# Designing a helical minibinder against a Bradyrhizobium DUF2188 protein

The site on this DUF2188 domain-containing protein from Bradyrhizobium poses a problem of mixed chemistry. It spans a helix, strands and loops, where exposed nonpolar side chains lie among backbone groups and charged residues, many of them arginines. A binder has to cover the greasy surface without leaving the polar groups stranded. All structures and outcomes here are computed, and none comes from a binding measurement.

Target sequence: MHASPVTTRVTMASEHQGIEYTIVQTINPSGWKWSFERHGRSPRTGIAFNRAEAIAAVRRAIDLLLREQQRQ

Starting binder, 91 residues: MRRFLRRLREKFDKGAEVLNPDDRRDFREQMQTFIDMVEARLAAAEAGEEGAEGAGSLSPEEVRQIFQMYRAMKRELRSIFKPAFDVIDRA

Modelled complex:
Amino acid sequence: MHASPVTTRVTMASEHQGIEYTIVQTINPSGWKWSFERHGRSPRTGIAFNRAEAIAAVRRAIDLLLREQQRQ
Amino acid sequence: MRRFLRRLREKFDKGAEVLNPDDRRDFREQMQTFIDMVEARLAAAEAGEEGAEGAGSLSPEEVRQIFQMYRAMKRELRSIFKPAFDVIDRA
């Protein structure tokens, strides 16, 4: 295990379909955490193997959330 | 690895049963995302060179990374889905 500037935490904030999401690189164990906030519910969050997968996963989760809201 | 995924799906289903309906839906979606990522890695390994590690198996390093990712996912999600993960860890 080592700590370096690259592995301390890489935080990215971006937006998809009007919903802001964040991507954070984790250590111990290594991974890429994605998350976004929802009104009246706990944050939706998950872990991916790499940054690209985390971005894809969070965007898909946002798409699914918006589809569910459209049906409600 | 496929046996591990099959058992994991069973555990996820049991864990989901103890959550309220909204959390159950969220939990199942997020667990399916994890399953999909692992299945993609298995598919890539199976599509690799014939007669090598692509013959339905992942390298020991890849297996270790998958278990590490599972532990990372549990760490990040445990406070949200604690009752489900308590069931999963007991099973």

The binder meets the target through its helices 2 and 3. Each trial applies one or two replacements to the working design, the best-ranked sequence up to that point.

## Trial 1: M69L

Carrying M69L, the binder is predicted to bind more strongly than the starting design. Position 69, in helix 3, rests against the target's I47, A48 and F49, and leucine keeps all three partners. Elsewhere, the binder's Q30 stops packing against target R44. The contacts do not explain the gain, though leucine may cover the same nonpolar patch while giving up less flexibility than methionine. M69L enters the working design.

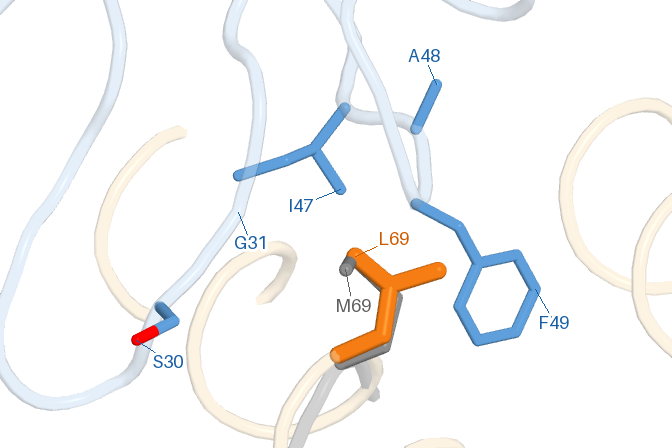
M69L beside target S30, G31, I47, A48 and F49, with the old side chain in gray, the new one in orange and target residues in blue. The close-ups each come from a single predicted structure, whose polar contacts are dashed; the discussion ignores those that don't recur across predictions.

## Trial 2: D26N

D26N in the binder makes for poorer predicted binding than the working design. The aspartate, in helix 2, forms salt bridges with target R38 and R41 and leans on target R44. Asparagine keeps only the R44 contact. The binder's Q30 also picks up target W34, while its E29 comes near the like-charged target E68. Since the two side chains are almost the same size, the missing charge beside the arginines is the likeliest cause. D26 stays.

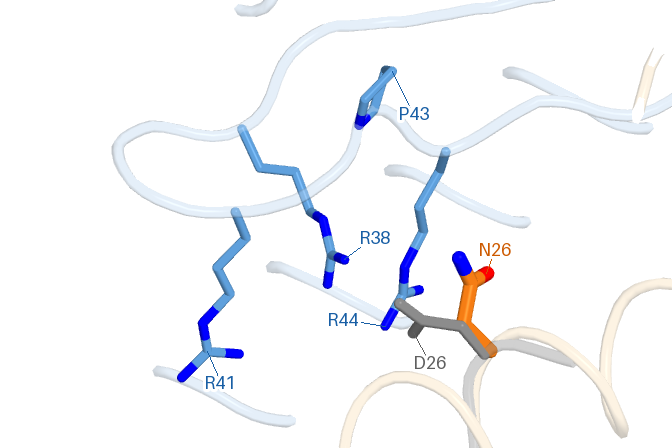
D26N with target R38, R41, P43 and R44.

## Trial 3: M37F and E76L

The M37F and E76L variant is predicted to bind the target far less strongly than the working design. M37, in helix 2, lies against target A48 and F49, and E76, in helix 3, makes a salt bridge with target K33. The variant cannot be placed reliably on the target, so its contacts are unknown. A rigid ring may not fit at 37, and leucine cannot pair with a lysine's charge, but the two effects are not separable. Neither replacement is kept.

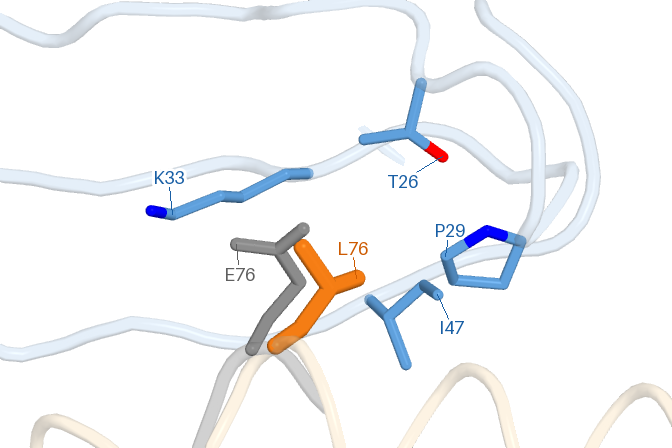
E76L with target T26, P29, K33 and I47.

## Trial 4: R41Y and R71L

One would expect the R41Y and R71L variant to bind much more weakly than the working design. The binder's R41, in helix 2, does two jobs, lying against target F49 and pairing with target E53. Its R71, in helix 3, touches target P29. No dependable model of the new complex emerges. Tyrosine cannot reproduce the salt bridge, which may matter, although R71L could contribute too. Both arginines stay.

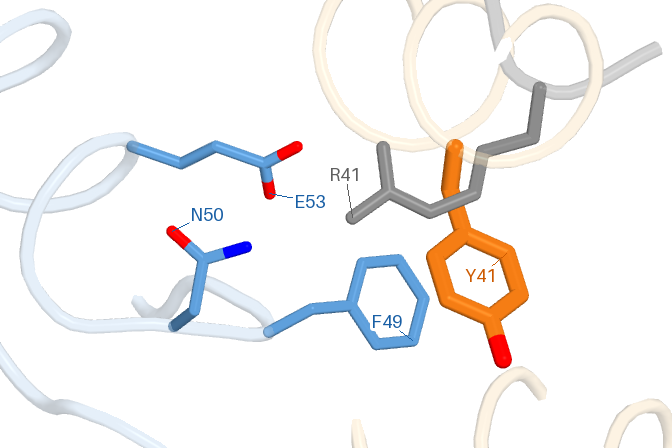
R41Y with target F49, N50 and E53.

## Trial 5: R25F and L77D

With R25F and L77D, the binder is predicted to underperform the working design. R25, in helix 2, pairs with target E68, and L77, in helix 3, rests on target T45. How the variant sits on the target is uncertain. The pair removes a charge that has a partner and adds one where a nonpolar contact stands, and either change could be costly. Both are dropped.

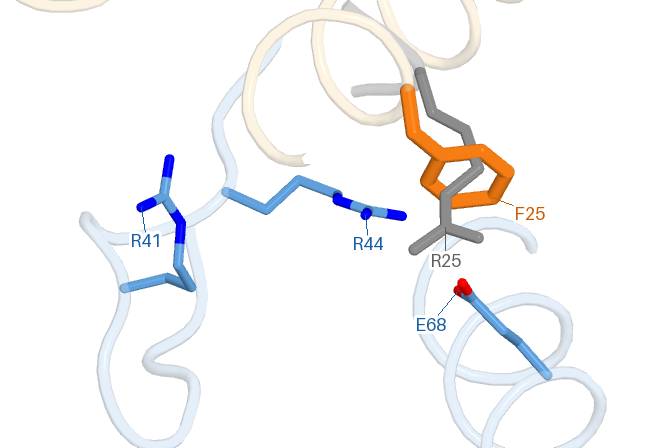
R25F with target R41, R44 and E68.

## Trial 6: Q30A and L77Q

Carrying Q30A and L77Q, the binder is expected to bind about as well as the working design. Q30, in helix 2, hydrogen-bonds to the backbone of target T45, whereas alanine only grazes target R44. Meanwhile, glutamine at 77 trades leucine's packing on T45 for a hydrogen bond to that residue's backbone. One bond may be compensating for the other, or both may matter little. The working design is unchanged.

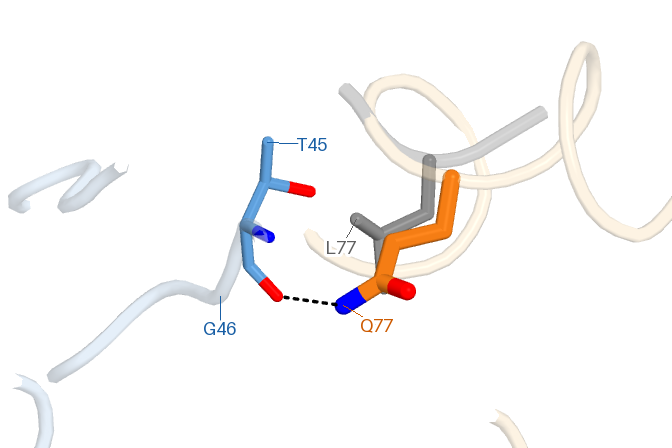
L77Q with target T45 and G46.

## Trial 7: I66L and R71W

I66L and R71W together are predicted to give a poorer binder than the working design. Both sit in helix 3, I66 against target F49 and R71 against target P29. The variant's binding geometry is unresolved. Leucine branches differently from isoleucine and tryptophan is bulky and rigid, so either might disturb the fit against these loop residues. Neither is carried forward.

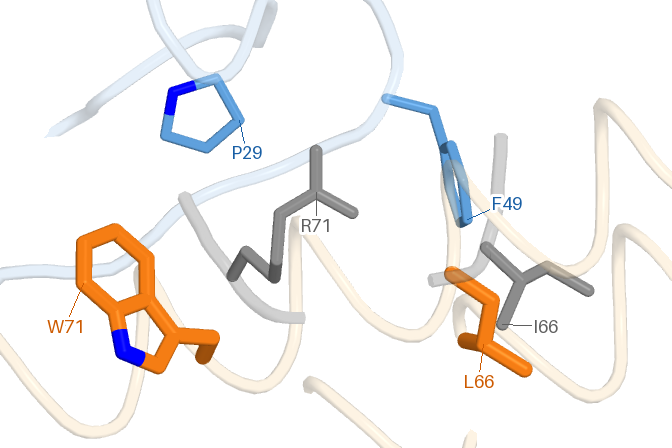
I66L and R71W with target P29 and F49.

## Trial 8: Q68L and E76W

The Q68L and E76W variant is computed to bind less strongly than the working design. The binder's Q68, in helix 3, only brushes target P29 and S30, while its E76 lies along target K33 and pairs with its charge. There is no trustworthy structure for the variant. As in trial 3, losing that salt bridge is a plausible cause, but again a second replacement clouds the reading. Both are discarded.

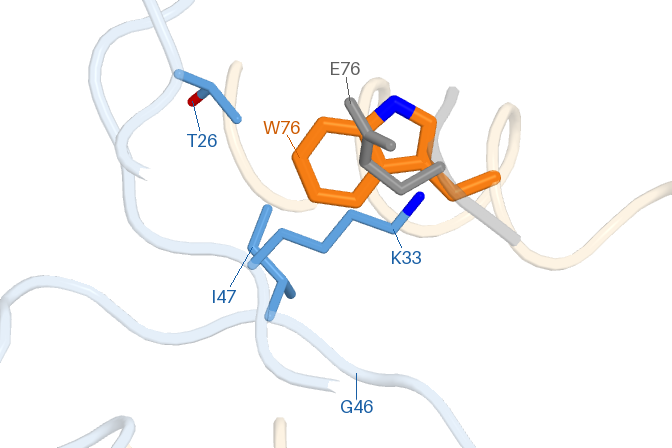
E76W with target T26, K33, G46 and I47.

## Trial 9: M73L and R75L

One would expect the M73L and R75L variant to bind about as tightly as the working design. In helix 3, leucine at 73 keeps methionine's contact with target I47 and adds target G46. Leucine at 75 gives up arginine's hydrogen bond to the backbone of target N28 and makes only glancing contact with target P29. That bond may be dispensable, or the extra packing may offset its loss. The pair is not adopted.

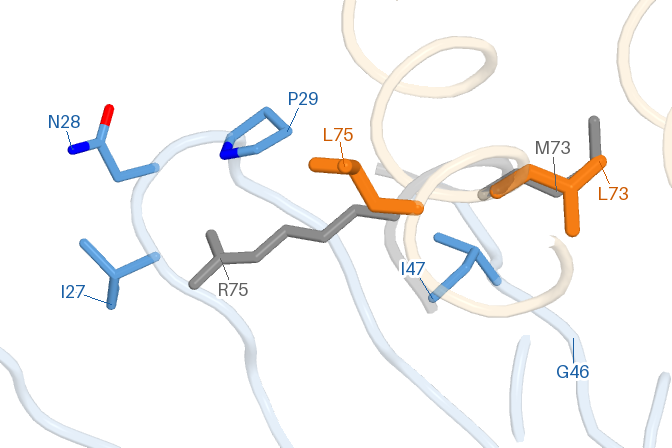
R75L and M73L with target I27, N28, P29, G46 and I47.

## Trial 10: R25K

With R25K, the binder is predicted to roughly match the working design. Lysine preserves the salt bridge to target E68. Elsewhere, the binder's R75 gains a hydrogen bond to the backbone of target P29, and its D26 stops packing on target R44. Either positive side chain appears to serve at this position. R25 stays.

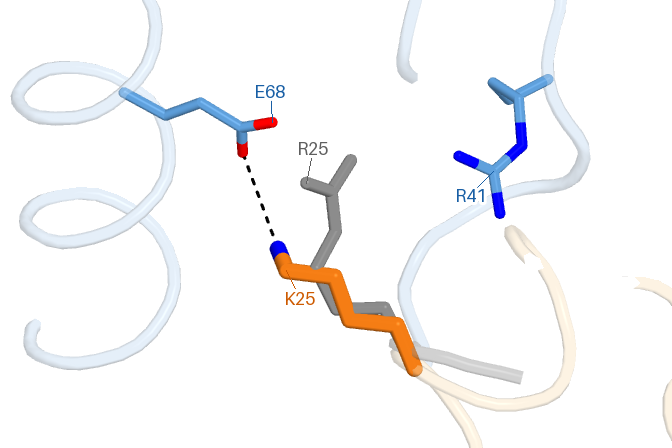
R25K with target R41 and E68.

## Trial 11: L69F

Carrying L69F, the binder is expected to bind far more weakly than the working design. Leucine nestles against target I47, A48 and F49, but with phenylalanine no credible placement is found. Because this is the only replacement, the loss traces to position 69. Both residues are nonpolar, which suggests that the space is too tight or the wrong shape for a ring. L69 stays.

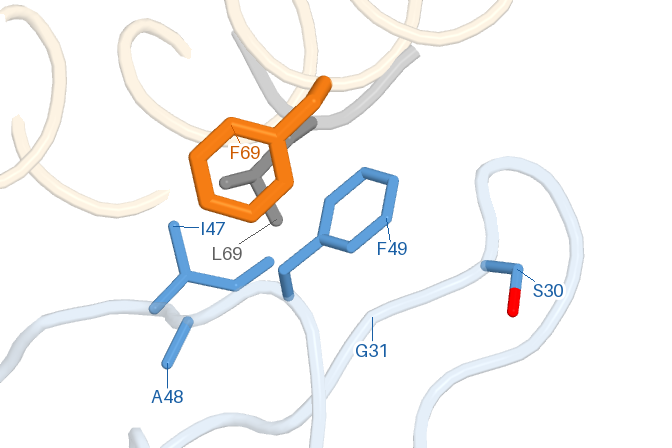
L69F with target S30, G31, I47, A48 and F49.

## Trial 12: L69R and R71Y

L69R and R71Y in the binder give poorer predicted binding than the working design. They replace the side chains that meet target I47, A48 and F49 (position 69) and target P29 (position 71), and the resulting complex is too uncertain to read. A long, charged arginine would seem ill suited to the nonpolar patch, though the tyrosine's share is unknown. Neither is kept.

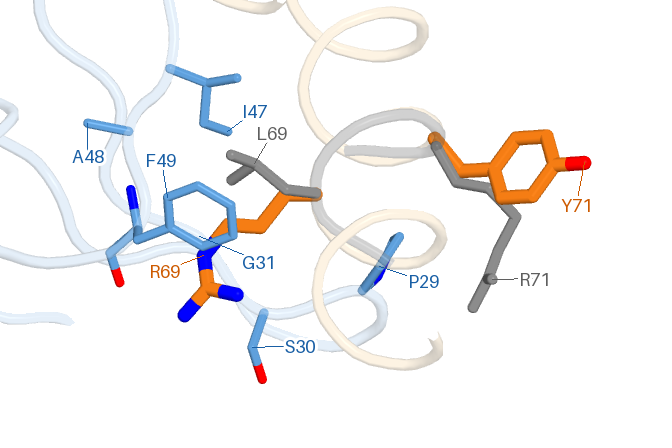
L69R and R71Y, with the variant laid onto the earlier design's pose, beside target P29, S30, G31, I47, A48 and F49.

## Trial 13: M73Q

The M73Q variant is modelled as binding less strongly than the working design. Glutamine exchanges methionine's packing on target I47 for contact with target G46 and a hydrogen bond to the I47 backbone.

Other contacts shift as well. The binder's Q30 and Q68 settle against target R44 and P29, respectively, and its E29 approaches target E68. Its D26 loses packing on target R44, and its R75 loses the bond to target N28. A hydrogen bond, which must compete with water, apparently does not repay the lost nonpolar cover on I47, although these shifts may contribute. M73Q is dropped.

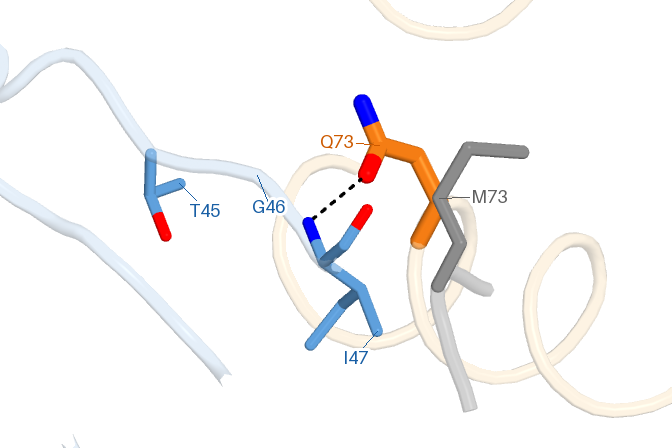
M73Q with target T45, G46 and I47.

## Trial 14: Q30D and T33I

One would expect the Q30D and T33I variant to bind more tightly than the working design. Both positions are in helix 2. Where glutamine bonds to the backbone of target T45, aspartate forms a salt bridge with target R44. Threonine at 33 scarcely reaches target A57 and R60, whereas isoleucine packs against R60. An acid suits the arginine cluster, and a larger nonpolar group can cover the hydrocarbon part of an arginine side chain. Either or both may account for the gain, and both are carried forward.

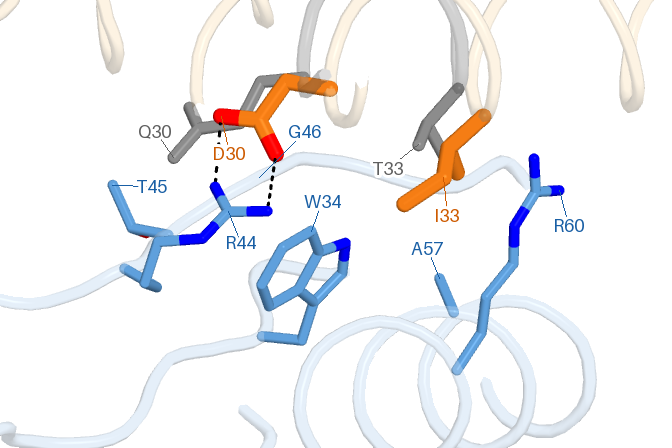
Q30D and T33I with target W34, R44, T45, G46, A57 and R60.

## Trial 15: E29V and Q65H

With E29V and Q65H, the binder is predicted to outperform the working design. Valine at 29, in helix 2, gives up glutamate's salt bridge to target R44 but keeps the contact with target L64. In helix 3, glutamine at 65 hardly meets target F49, while histidine lies against it and hydrogen-bonds to the backbone of target S30.

The binder's I33 now also reaches target A57 and A61, and its Q68 packs on target P29. Packing is lost between binder D22 and target R41, binder L69 and target A48, and binder E76 and target I47. With binder D30 already paired to R44, the glutamate may be expendable, but the credit cannot be divided. Both replacements join the working design.

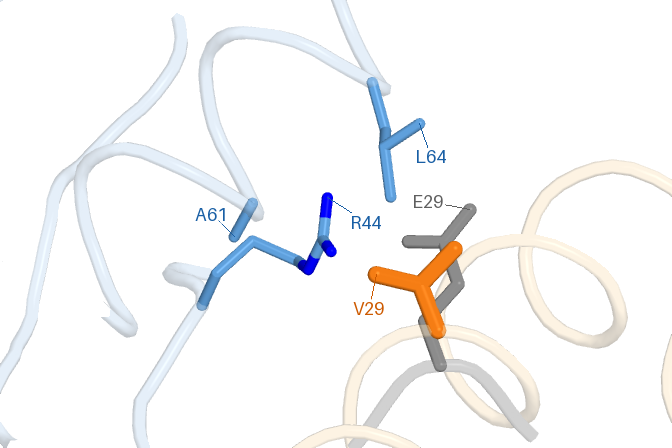
E29V with target R44, A61 and L64.

## Trial 16: M73V and K82P

Carrying M73V and K82P, the binder is predicted to bind more strongly than the working design. Valine keeps a nonpolar contact with target I47. Position 82, in helix 4, has no lasting contact with the target as either lysine or proline.

The binder's D22 gains packing on target R41 but nears the like-charged target E68, and its D23 swaps a salt bridge with target R41 for a hydrogen bond to target S42. Its L77 and I80 lose their packing on target T45 and S42, respectively. These contacts offer no clear explanation for the gain. Both replacements are kept.

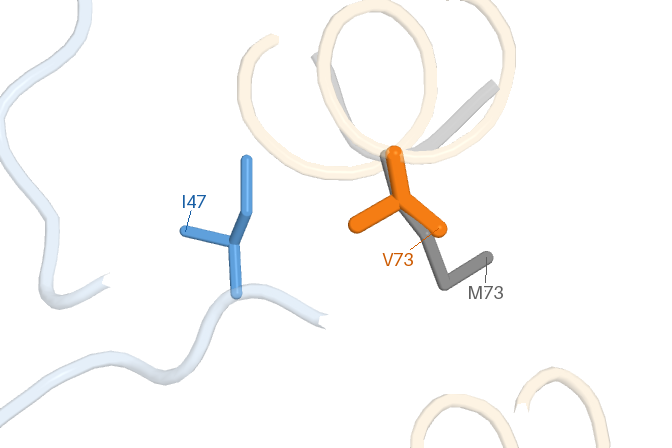
M73V with target I47.

## Trial 17: S79E and F85A

S79E and F85A leave the binder's predicted binding on par with that of the working design. Neither position, in helices 3 and 4 respectively, holds a steady target contact before or after, which fits the lack of effect. The binder's D22 and D23 rearrange again, forming a backbone hydrogen bond and a salt bridge, respectively, with target R41 in place of the contacts they gain in trial 16. The pair is not adopted.

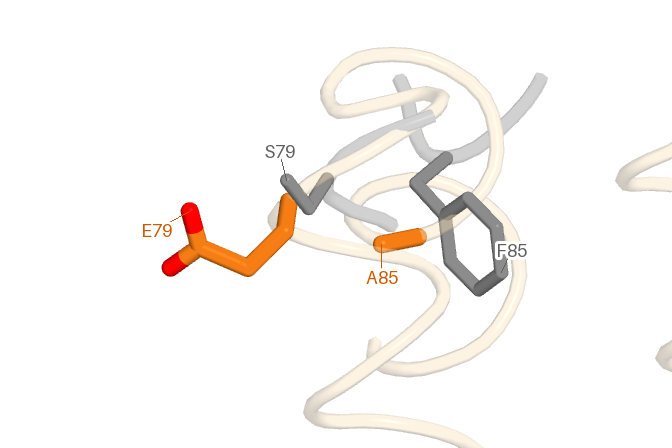
S79E and F85A, with no target residue close enough to be drawn.

## The resulting design

The best design is the one from trial 16, carrying E29V, Q30D, T33I, Q65H, M69L, M73V and K82P. It is predicted to bind far better than the starting design, and its interface is modelled with confidence.

Final sequence: MRRFLRRLREKFDKGAEVLNPDDRRDFRVDMQIFIDMVEARLAAAEAGEEGAEGAGSLSPEEVRHIFQLYRAVKRELRSIFPPAFDVIDRA

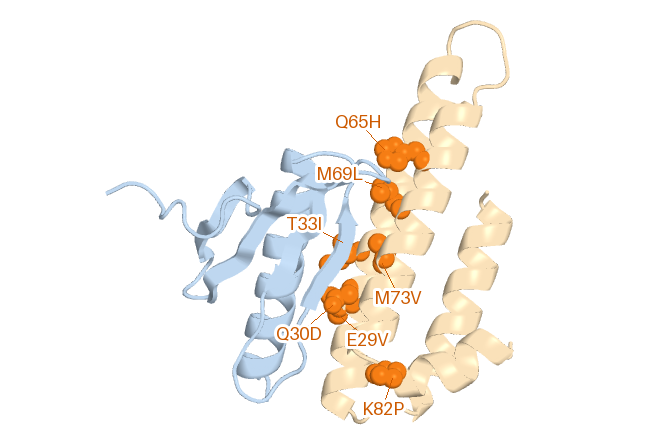
The whole final complex, with the target in pale blue, the binder in pale orange and the side chains that differ from the start as orange spheres.

## What this target wants from a binder

The predictions favor compact nonpolar side chains over the target's P29, I47 and F49. Leucine is the best residue tried at binder position 69, and valine, leucine or methionine serves at 73. The binder's M37, H65 and I66 also gather around F49, with the histidine adding a backbone hydrogen bond. Against the target's helix, the favored design places V29 on L64 and I33 on A57, R60 and A61.

Around these patches, the predictions favor complementary charges. Acids at binder positions 26 and 30 face the target's arginine cluster, with the clearest evidence at 26. Arginine or lysine at 25 pairs with target E68. The final model also pairs binder D36 with target R60, binder R41 with target E53 and binder E76 with target K33, though no trial isolates these.

Single replacements argue against phenylalanine at binder position 69, glutamine at 73 and loss of the charge at 26. Paired trials suggest, less firmly, avoiding arginine at 69 and the exchange of salt-bridging residues at 25, 41 and 76 for nonpolar or aromatic ones.